Engineer: The target is shikimate kinase from Eubacteriales, the enzyme that phosphorylates shikimate on the route to the aromatic amino acids. The binder is an 87-residue minibinder. Here are the two starting sequences.
Target: MKSNIVLIGLMGSGKTTIGKKLSKLLNMKFVDVDQFIEEQFGLITKLFEKGEEYFRNIESKAVELLSSHKNSVISTGGGVVLRPKNISQLKQDGLVFYLDRPIEDIIKTVNSETRPLLKNGREILYNLRKVREPLYIQYCDYHINNVVMNNAISKIISIYKQQMNNTVD
Starting binder: MSVKHGYYSADVKIEVKKVKDDGKDYWIPKVTITYYKLEGGDPEDTGPYPKTKEFPPSVLWNSEKDALKEALTVADFHIKDKLGIPD

Predicted complex (target, then binder):
């Protein structure tokens, strides 16, 4: 029986915000893979200075550990899909939801929370989506359009509860 | 636990304890690593030694076994990184 909700998608797609709301509404624990990495292994920016492969190895260790949680909402980093093993481990006890948020909405959120993006920031996000969206679609159990956050939350809850009711031991 | 490699050694202390959250039992780990620099090591690494690093709990675990697995994974990573032990 799969008890976890796993959120995948680009940075700024709403994984943390929606994940925390889901965890409260469903009385589940909230786990953020990137936050866990930073607390136990080191700042992600510093880990990337040693190389992307170095960071991805650490990310895979974190996913292996955190996929053992039960009854939890697990928010993942945007690149977790780059290694198929991460997804297979997360699917063992979790339903994987791809949060698809329009790039222009992501840009608004990033600009309001941090300094304005570099002049190539919009292009970087569109290129990142182009490379990663096929993987998000391939690996997700459910594709959720996050245009209106409350609608996305309601749809995830509905799907999760239906799957829990349809799972007969 | 003590590990030695090259010009460094490390003592590891792992604590795993049960806690309650919202009426349910969970397990949390704490990893403490104390590094010692041996003679003949990098003269640019001036210390101070011994140097202690603590890794407090960040998540609640459903079992003692899983909390211990986190603690061992975290300790192994940091020891190998500091002592220069290949993966």
């Amino acid at each position: 029986m799969k008890s976890n909700i796993v959120l995948i998608g680009l940075m700024g797609s709403g994984k943390t915000t929606i994940g925390k709301k889901l965890s409260k509404l469903l009385n589940m624990k909230f786990v953020d893979v990137d936050q866990f990495i930073e607390e136990q292994f080191g700042l992600i920016t510093k880990l990337f200075e040693k190389g992307e492969e170095y960071f991805r190895n650490i990310e895979s260790k974190a996913v292996e550990l955190l996929s053992s949680h039960k009854n939890s909402v697990i928010s993942t980093g945007g690149g977790v899909v780059l290694r198929p093993k991460n997804i297979s481990q997360l699917k063992q006890d979790g339903l994987v939801f791809y949060l698809d948020r329009p790039i222009e909405d992501i840009i608004k959120t990033v600009n309001s929370e941090t300094r304005p993006l570099l002049k190539n920031g919009r292009e970087i996000l569109y290129n990142l989506r182009k490379v990663r969206e096929p993987l998000y679609i391939q690996y997700c159990d459910y594709h959720i359009n996050n245009v209106v956050m409350n609608n996305a939350i309601s749809k995830i809850i509905s799907i999760y509860k239906q799957q829990m009711n349809n799972t007969v031991d | 636990m003590s590990v030695k490699h090259g010009y460094y050694s490390a003592d590891v202390k792992i604590e795993v304890k049960k806690v309650k959250d919202d009426g349910k039992d969970y397990w949390i780990p704490k990893v403490t690593i104390t590094y010692y620099k041996l003679e003949g090591g990098d003269p640019e690494d001036t210390g101070p030694y011994p140097k202690t690093k603590e890794f407090p709990p960040s998540v609640l675990w459903n079992s003692e076994k899983d909390a211990l697995k986190e603690a061992l994974t975290v300790a192994d990573f940091h020891i190998k990184d500091k002592l220069g032990i290949p993966d």
What does the site look like?

Analyst: Mostly helical surface, with some strand and loop. Phe36, Phe41, Ile58, Leu65 and Leu66 offer greasy patches. Around them sit charged residues, including Lys29, Lys50, Glu39 and Glu64, and polar ones such as Gln40 and Tyr54. The starting binder meets this with two strands, a loop and a long helix. Structures and outcomes alike are computed: effects on binding are predicted by rating modelled interfaces, and none is measured.

Engineer: The first round makes two edits in the binder's helix, K69F/D81E. Is the variant likely to gain or lose affinity for the target?

Analyst: It is predicted to lose affinity, and by a lot, so the starting design remains the running best. There, Lys69 forms a salt bridge with the target's Glu64 and packs on Leu65, while Asp81 forms a salt bridge with Lys50 and hydrogen-bonds Tyr54. The variant's pose is too uncertain to read new contacts from. Phe69 cannot pair with Glu64's charge, which may contribute, but this round cannot separate the two edits.

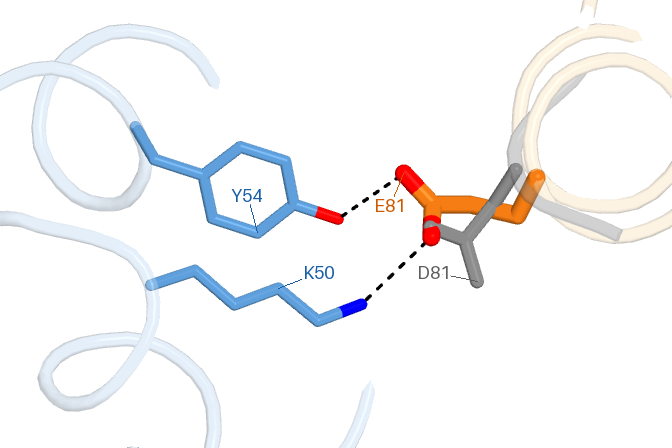
D81E in close-up, with the old side chain gray, the new one orange and the target's Lys50 and Tyr54 blue. Only one of the repeated predictions is pictured each time, with dashes for its possible hydrogen bonds; the text counts only contacts that most of the models share.

Engineer: Next is E70W, also in the helix. Does it weaken or strengthen the binder's association with the target?

Analyst: The prediction is that it weakens it greatly, and the starting design is kept. Glu70 lies against Phe36 and Leu65 of the target. With Trp70 the model finds no placement it can trust. Tryptophan is much bulkier, so crowding is a plausible cause.

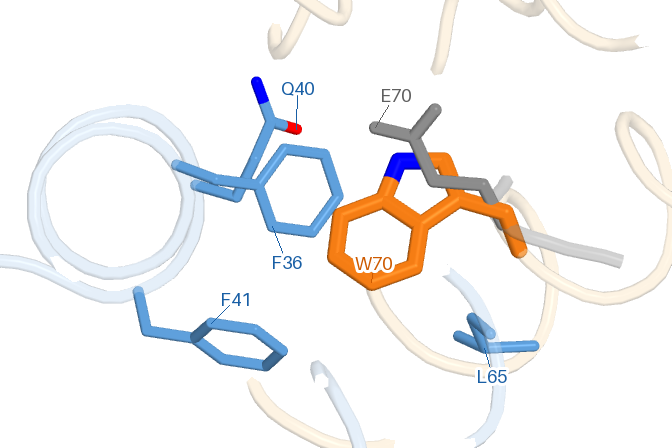
E70W in close-up, with the target's Phe36, Gln40, Phe41 and Leu65.

Engineer: Y26E moves to a strand. Does this variant bind more or less avidly than the running best?

Analyst: Less avidly, by prediction; the drop is plain but not extreme, and the edit is not carried forward. Tyr26 packs on the target's Lys29, whereas Glu26 makes no steady contact. The binder's Asp21 also loses its salt bridge with Lys29, and two hydrogen bonds in the loop go, from Ser58 to Gln40 and from Leu60's backbone to His69. Trp61 does gain packing on Ser68. Perhaps a second acid near Lys29 disturbs the one already pairing with it.

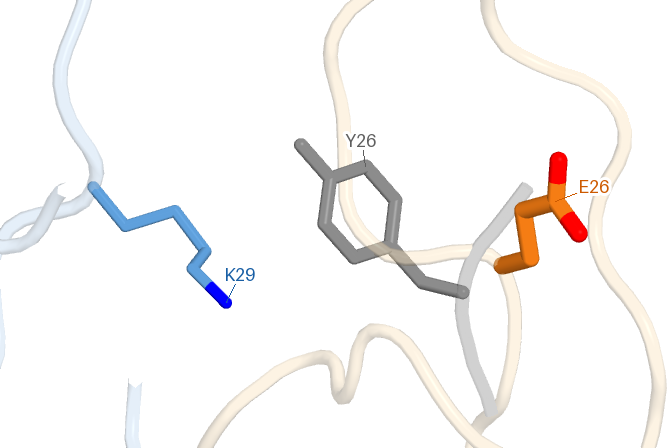
Y26E in close-up, with the target's Lys29.

Engineer: P57V/D81N pairs a loop edit with a helix edit. Would it gain or lose affinity?

Analyst: A large loss is predicted, and the running best is unchanged. Pro57 only grazes the target's Gln40, while Asp81 holds Lys50 by a salt bridge and Tyr54 by a hydrogen bond. No reliable contacts emerge for the variant. Asparagine has no charge to offer Lys50, a likely factor, though the edits are not tested apart here.

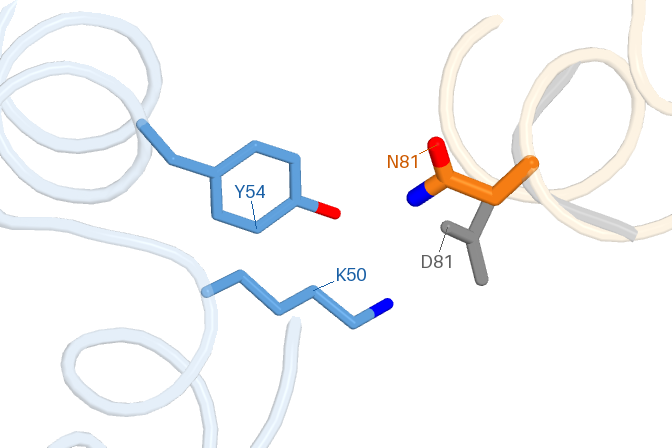
D81N laid onto the earlier design's pose, with the target's Lys50 and Tyr54.

Engineer: W61L/D66Q changes the loop and the helix. Is the association weaker or stronger?

Analyst: Much weaker, according to the predictions, so both edits are dropped. Trp61 spreads over the target's Leu65, Leu66 and His69; Asp66 sits at the edge, just brushing Ser68. The model is unsure where the variant sits. Leucine is smaller and not aromatic, so it probably covers less of that patch, but the share due to D66Q is unknown.

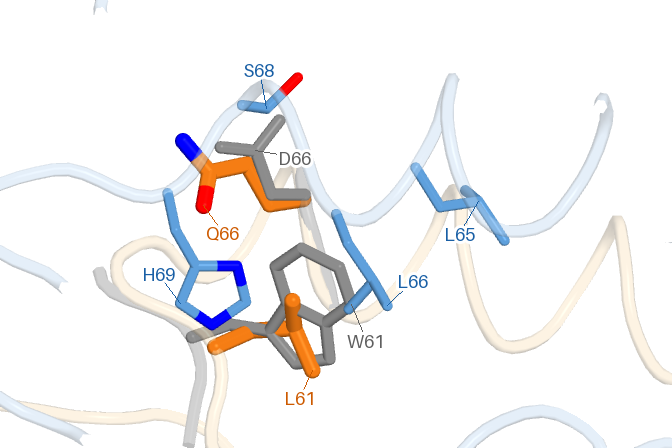
W61L and D66Q laid onto the earlier design's pose, with the target's Leu65, Leu66, Ser68 and His69.

Engineer: V59Y is another loop edit. More avid than the running best, or less?

Analyst: Far less avid, as modelled, and the starting design still leads. Val59 nestles against the target's Phe36 and His69. Tyr59 gets no dependable pose. Tyrosine is much larger than valine and adds a polar hydroxyl, so it may simply not fit there.

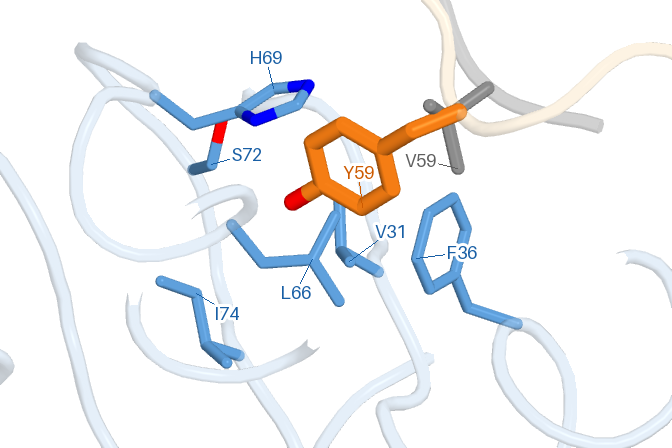
V59Y laid onto the earlier design's pose, with nearby target residues including Phe36, Leu66 and His69.

Engineer: K69R keeps the positive charge in the helix. Is it likely to gain affinity or lose it?

Analyst: It is expected to lose affinity, plainly though not drastically, and lysine stays. Arg69 keeps both of Lys69's contacts, the salt bridge with the target's Glu64 and the packing on Leu65. The one recorded loss is elsewhere, the hydrogen bond from Leu60's backbone to His69. Why this edit should cost that bond is not clear from the contacts.

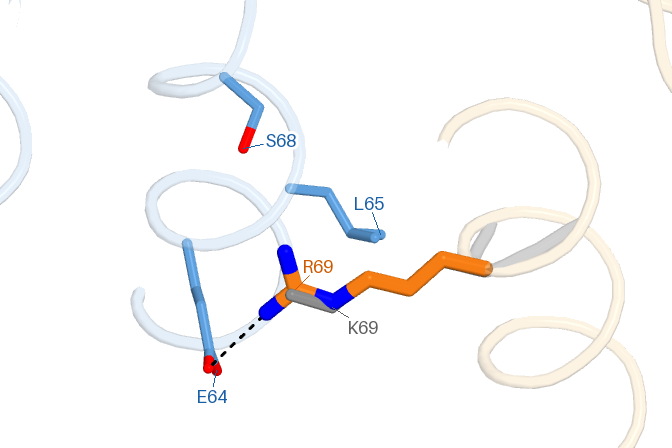
K69R in close-up, with the target's Glu64, Leu65 and Ser68.

Engineer: S58Y returns to the loop. Does it strengthen or weaken the association?

Analyst: It weakens it severely, on the predictions, and is not kept. Ser58 packs on the target's Glu39 and hydrogen-bonds Gln40. Tyr58 leaves the model without a pose worth interpreting. A large aromatic ring in place of a small side chain may crowd this spot.

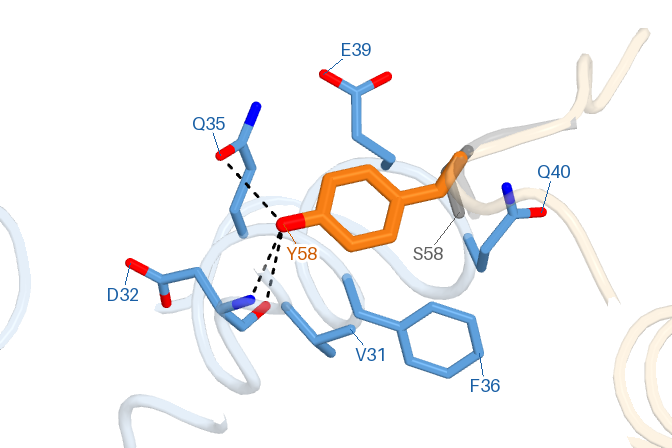
S58Y in close-up, with nearby target residues including Phe36, Glu39 and Gln40.

Engineer: K69F now comes alone. Does it bind more or less avidly than the running best?

Analyst: Much less avidly, the predictions say, and the running best holds. Lys69's salt bridge with Glu64 and its packing on Leu65 have no readable replacement, since the pose is again uncertain. Phenylalanine could still offer greasy contact but not charge, so the missing charge is the likelier problem. This edit alone is enough for a large predicted loss; what D81E adds in the first round stays open.

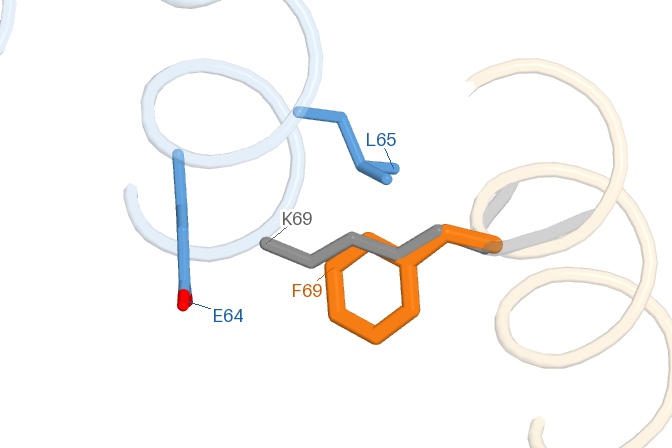
K69F in close-up, with the target's Glu64 and Leu65.

Engineer: Y26E/V59S combines a strand edit with a loop edit. Likely gain or loss of affinity?

Analyst: A plain loss is predicted, so neither edit is adopted. Glu26 does form a salt bridge with the target's Lys29 this time, but Asp21 loses its own to the same lysine. Ser59 only skims Phe36, Leu66 and His69, where Val59 packs on Phe36 and His69. Leu60's backbone bond to His69 and Thr73's packing on Leu65 also go, while Trp61 gains packing on Ser68. Serine is smaller and more polar than valine, which may suit this greasy spot less, but Y26E alone is also predicted to be worse, so the blame cannot be divided.

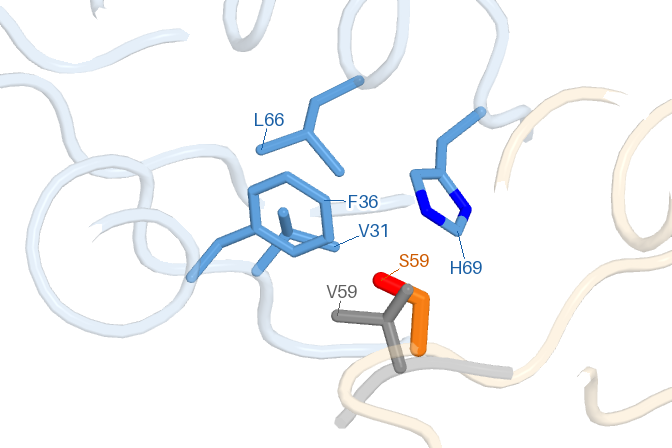
V59S in close-up, with the target's Val31, Phe36, Leu66 and His69.

Engineer: P57S/N62Q makes two edits in the loop. Is the association weaker or stronger?

Analyst: Stronger, by prediction, and clearly so; this variant becomes the running best. Asn62 merely grazes the target's Lys70, whereas Gln62 packs on it and its side chain hydrogen-bonds Lys70's backbone. Ser57 still only brushes Gln40. Nearby, Ser58 trades its packing on Glu39 and its bond to Gln40 for a hydrogen bond to Glu39. Glutamine's extra length probably helps it reach Lys70, but the edits arrive together and the gain belongs to the pair.

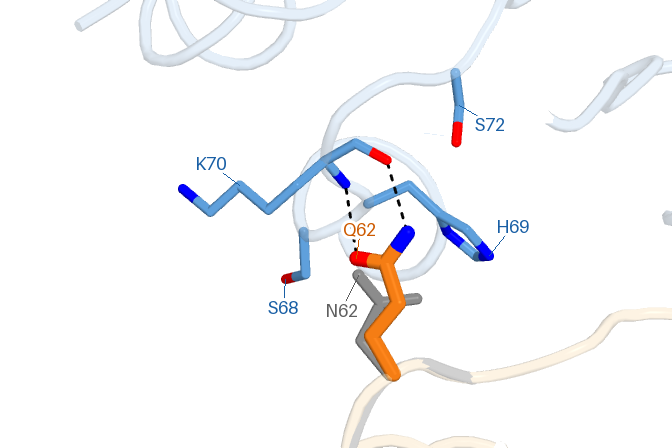
N62Q in close-up, with the target's Ser68, His69, Lys70 and Ser72.

Engineer: W27Y is on a strand. Against this new running best, is it more avid or less?

Analyst: Less avid, the model suggests, by a plain margin, and Trp27 is retained. Neither Trp27 nor Tyr27 makes steady contact with the target. The losses are at a distance: Gln62's packing on Lys70 and Lys69's salt bridge with Glu64. An indirect effect through the binder's own fold is possible, but the contacts cannot show it.

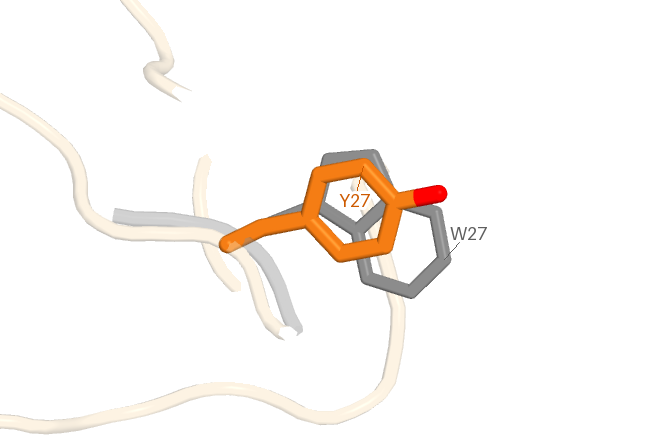
W27Y in close-up, with no target residue near enough to be drawn.

Engineer: V74Q sits in the helix. Would it gain or lose affinity?

Analyst: It is predicted to lose a great deal, so the running best stands. Val74 packs on the target's Gln40. For Gln74 the model offers no trustworthy arrangement. Glutamine is longer and polar, and may fit less well than compact, greasy valine.

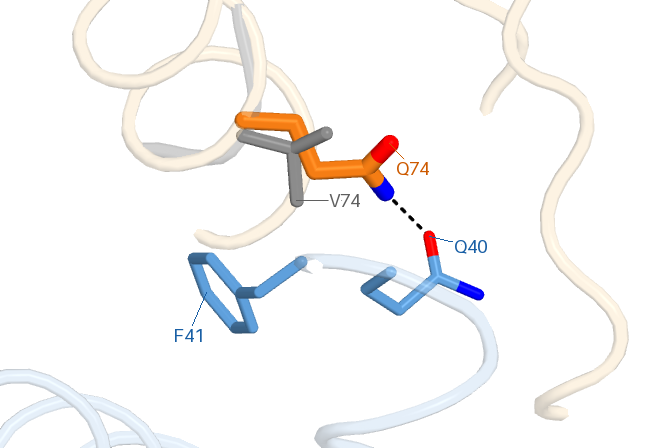
V74Q in close-up, with the target's Gln40 and Phe41.

Engineer: P56K is in the loop. Does it strengthen or weaken the association?

Analyst: It strengthens it, on the predictions, by a clear step, and Lys56 joins the running best. The backbone hydrogen bond from position 56 to the target's Gln40 is present before and after. Around it, Phe55 gains packing on Gln40, and Ser57 on Phe36 and Gln40, while Lys69's salt bridge with Glu64 drops out. Replacing rigid proline may let the loop settle closer, though that is only an inference.

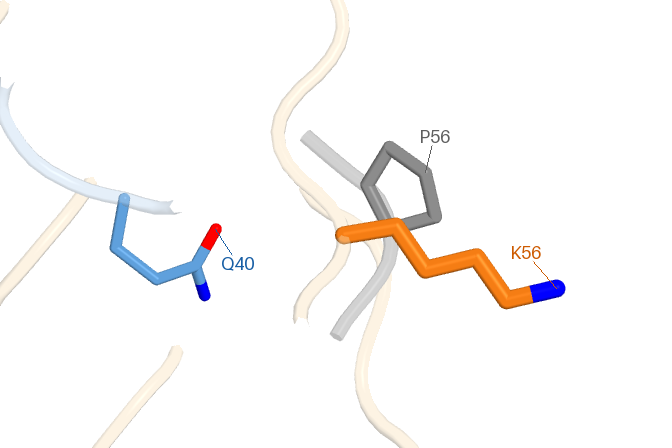
P56K in close-up, with the target's Gln40.

Engineer: D81Y is back in the helix. More avid than the running best, or less?

Analyst: Far less avid, as predicted, and Asp81 is kept. Asp81's salt bridge with Lys50 and hydrogen bond to Tyr54 give way to a pose too doubtful to read. Tyrosine is bulky and lacks the negative charge that pairs with Lys50, so either could explain the loss.

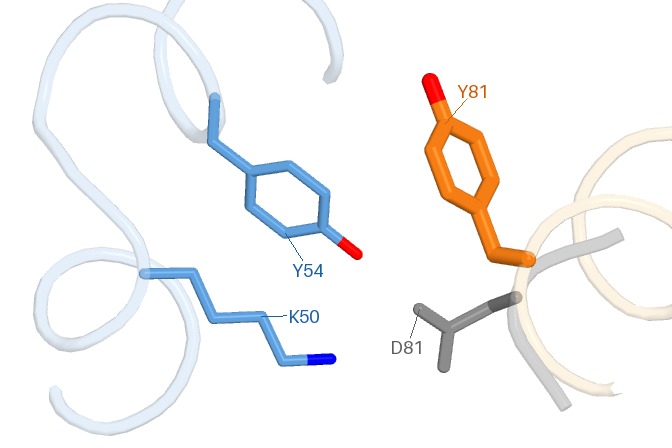
D81Y laid onto the earlier design's pose, with the target's Lys50 and Tyr54.

Engineer: E70S revisits a helix position. Is it likely to gain or lose affinity?

Analyst: It is likely to gain affinity, the predictions say, by a plain margin, and it becomes the running best. In the design it replaces, Glu70 packs on the target's Phe36 and hydrogen-bonds Gln40. Ser70 packs on Leu65 instead. Gln62 also gains packing on His69, and Val74 on Phe41. The smaller side chain may let its neighbors sit closer.

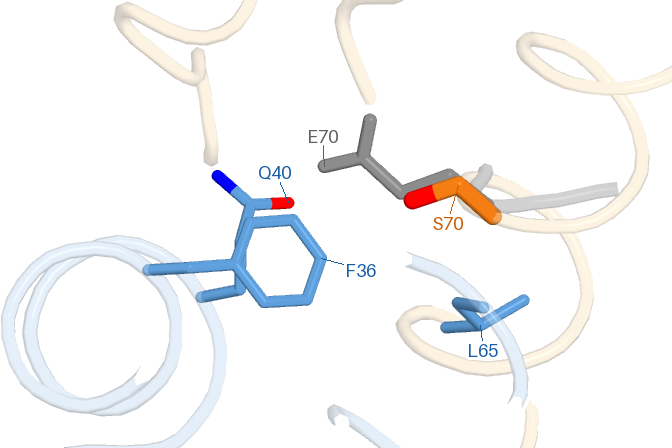
E70S in close-up, with the target's Phe36, Gln40 and Leu65.

Engineer: That is the last round. Which design finishes best?

Analyst: The E70S variant, which carries P56K, P57S, N62Q and E70S together. It is predicted to be far better than the start, with a confidently modelled interface. Whether it really binds is unknown.
Final binder: MSVKHGYYSADVKIEVKKVKDDGKDYWIPKVTITYYKLEGGDPEDTGPYPKTKEFKSSVLWQSEKDALKSALTVADFHIKDKLGIPD

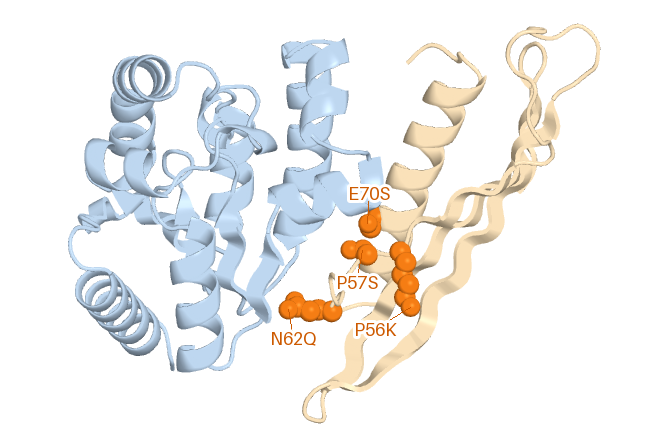
The whole final complex, with the target pale blue, the binder pale orange and the side chains that differ from the start as orange spheres.

Engineer: So what does this target want from a binder?

Analyst: The predictions favor matching charge at two helix positions. Asp81 faces Lys50 and Tyr54, and losing its charge goes with large predicted losses, although D81N is only seen beside P57V and D81E only beside K69F. Lys69 faces Glu64 and Leu65; phenylalanine is predicted to be much worse, and even arginine does less well.

Between them, size matters. Position 70 favors small serine over glutamate, and tryptophan should be avoided. Position 74 favors compact, greasy valine over glutamine, against Gln40 and Phe41.

In the loop, Val59 suits the greasy area by Phe36 and Leu66: tyrosine looks too big, and serine fares worse, though only alongside Y26E. Ser58 should stay small beside Glu39. Trp61 covers Leu65, Leu66 and His69, and its loss looks costly, with the doubt that D66Q comes with it. Ser57 and Gln62 are favored as a pair, with Gln62 reaching Lys70, and Lys56 is favored over proline.

On the strands, keep Tyr26 on Lys29 and leave the salt bridge there to Asp21; a glutamate at 26 is predicted to hurt. Trp27 is worth keeping even without touching the target. Phe77, packed among Phe41, Tyr54 and Ile58, and His78, bonded to Gln40's backbone, also look important, but no edit tests them.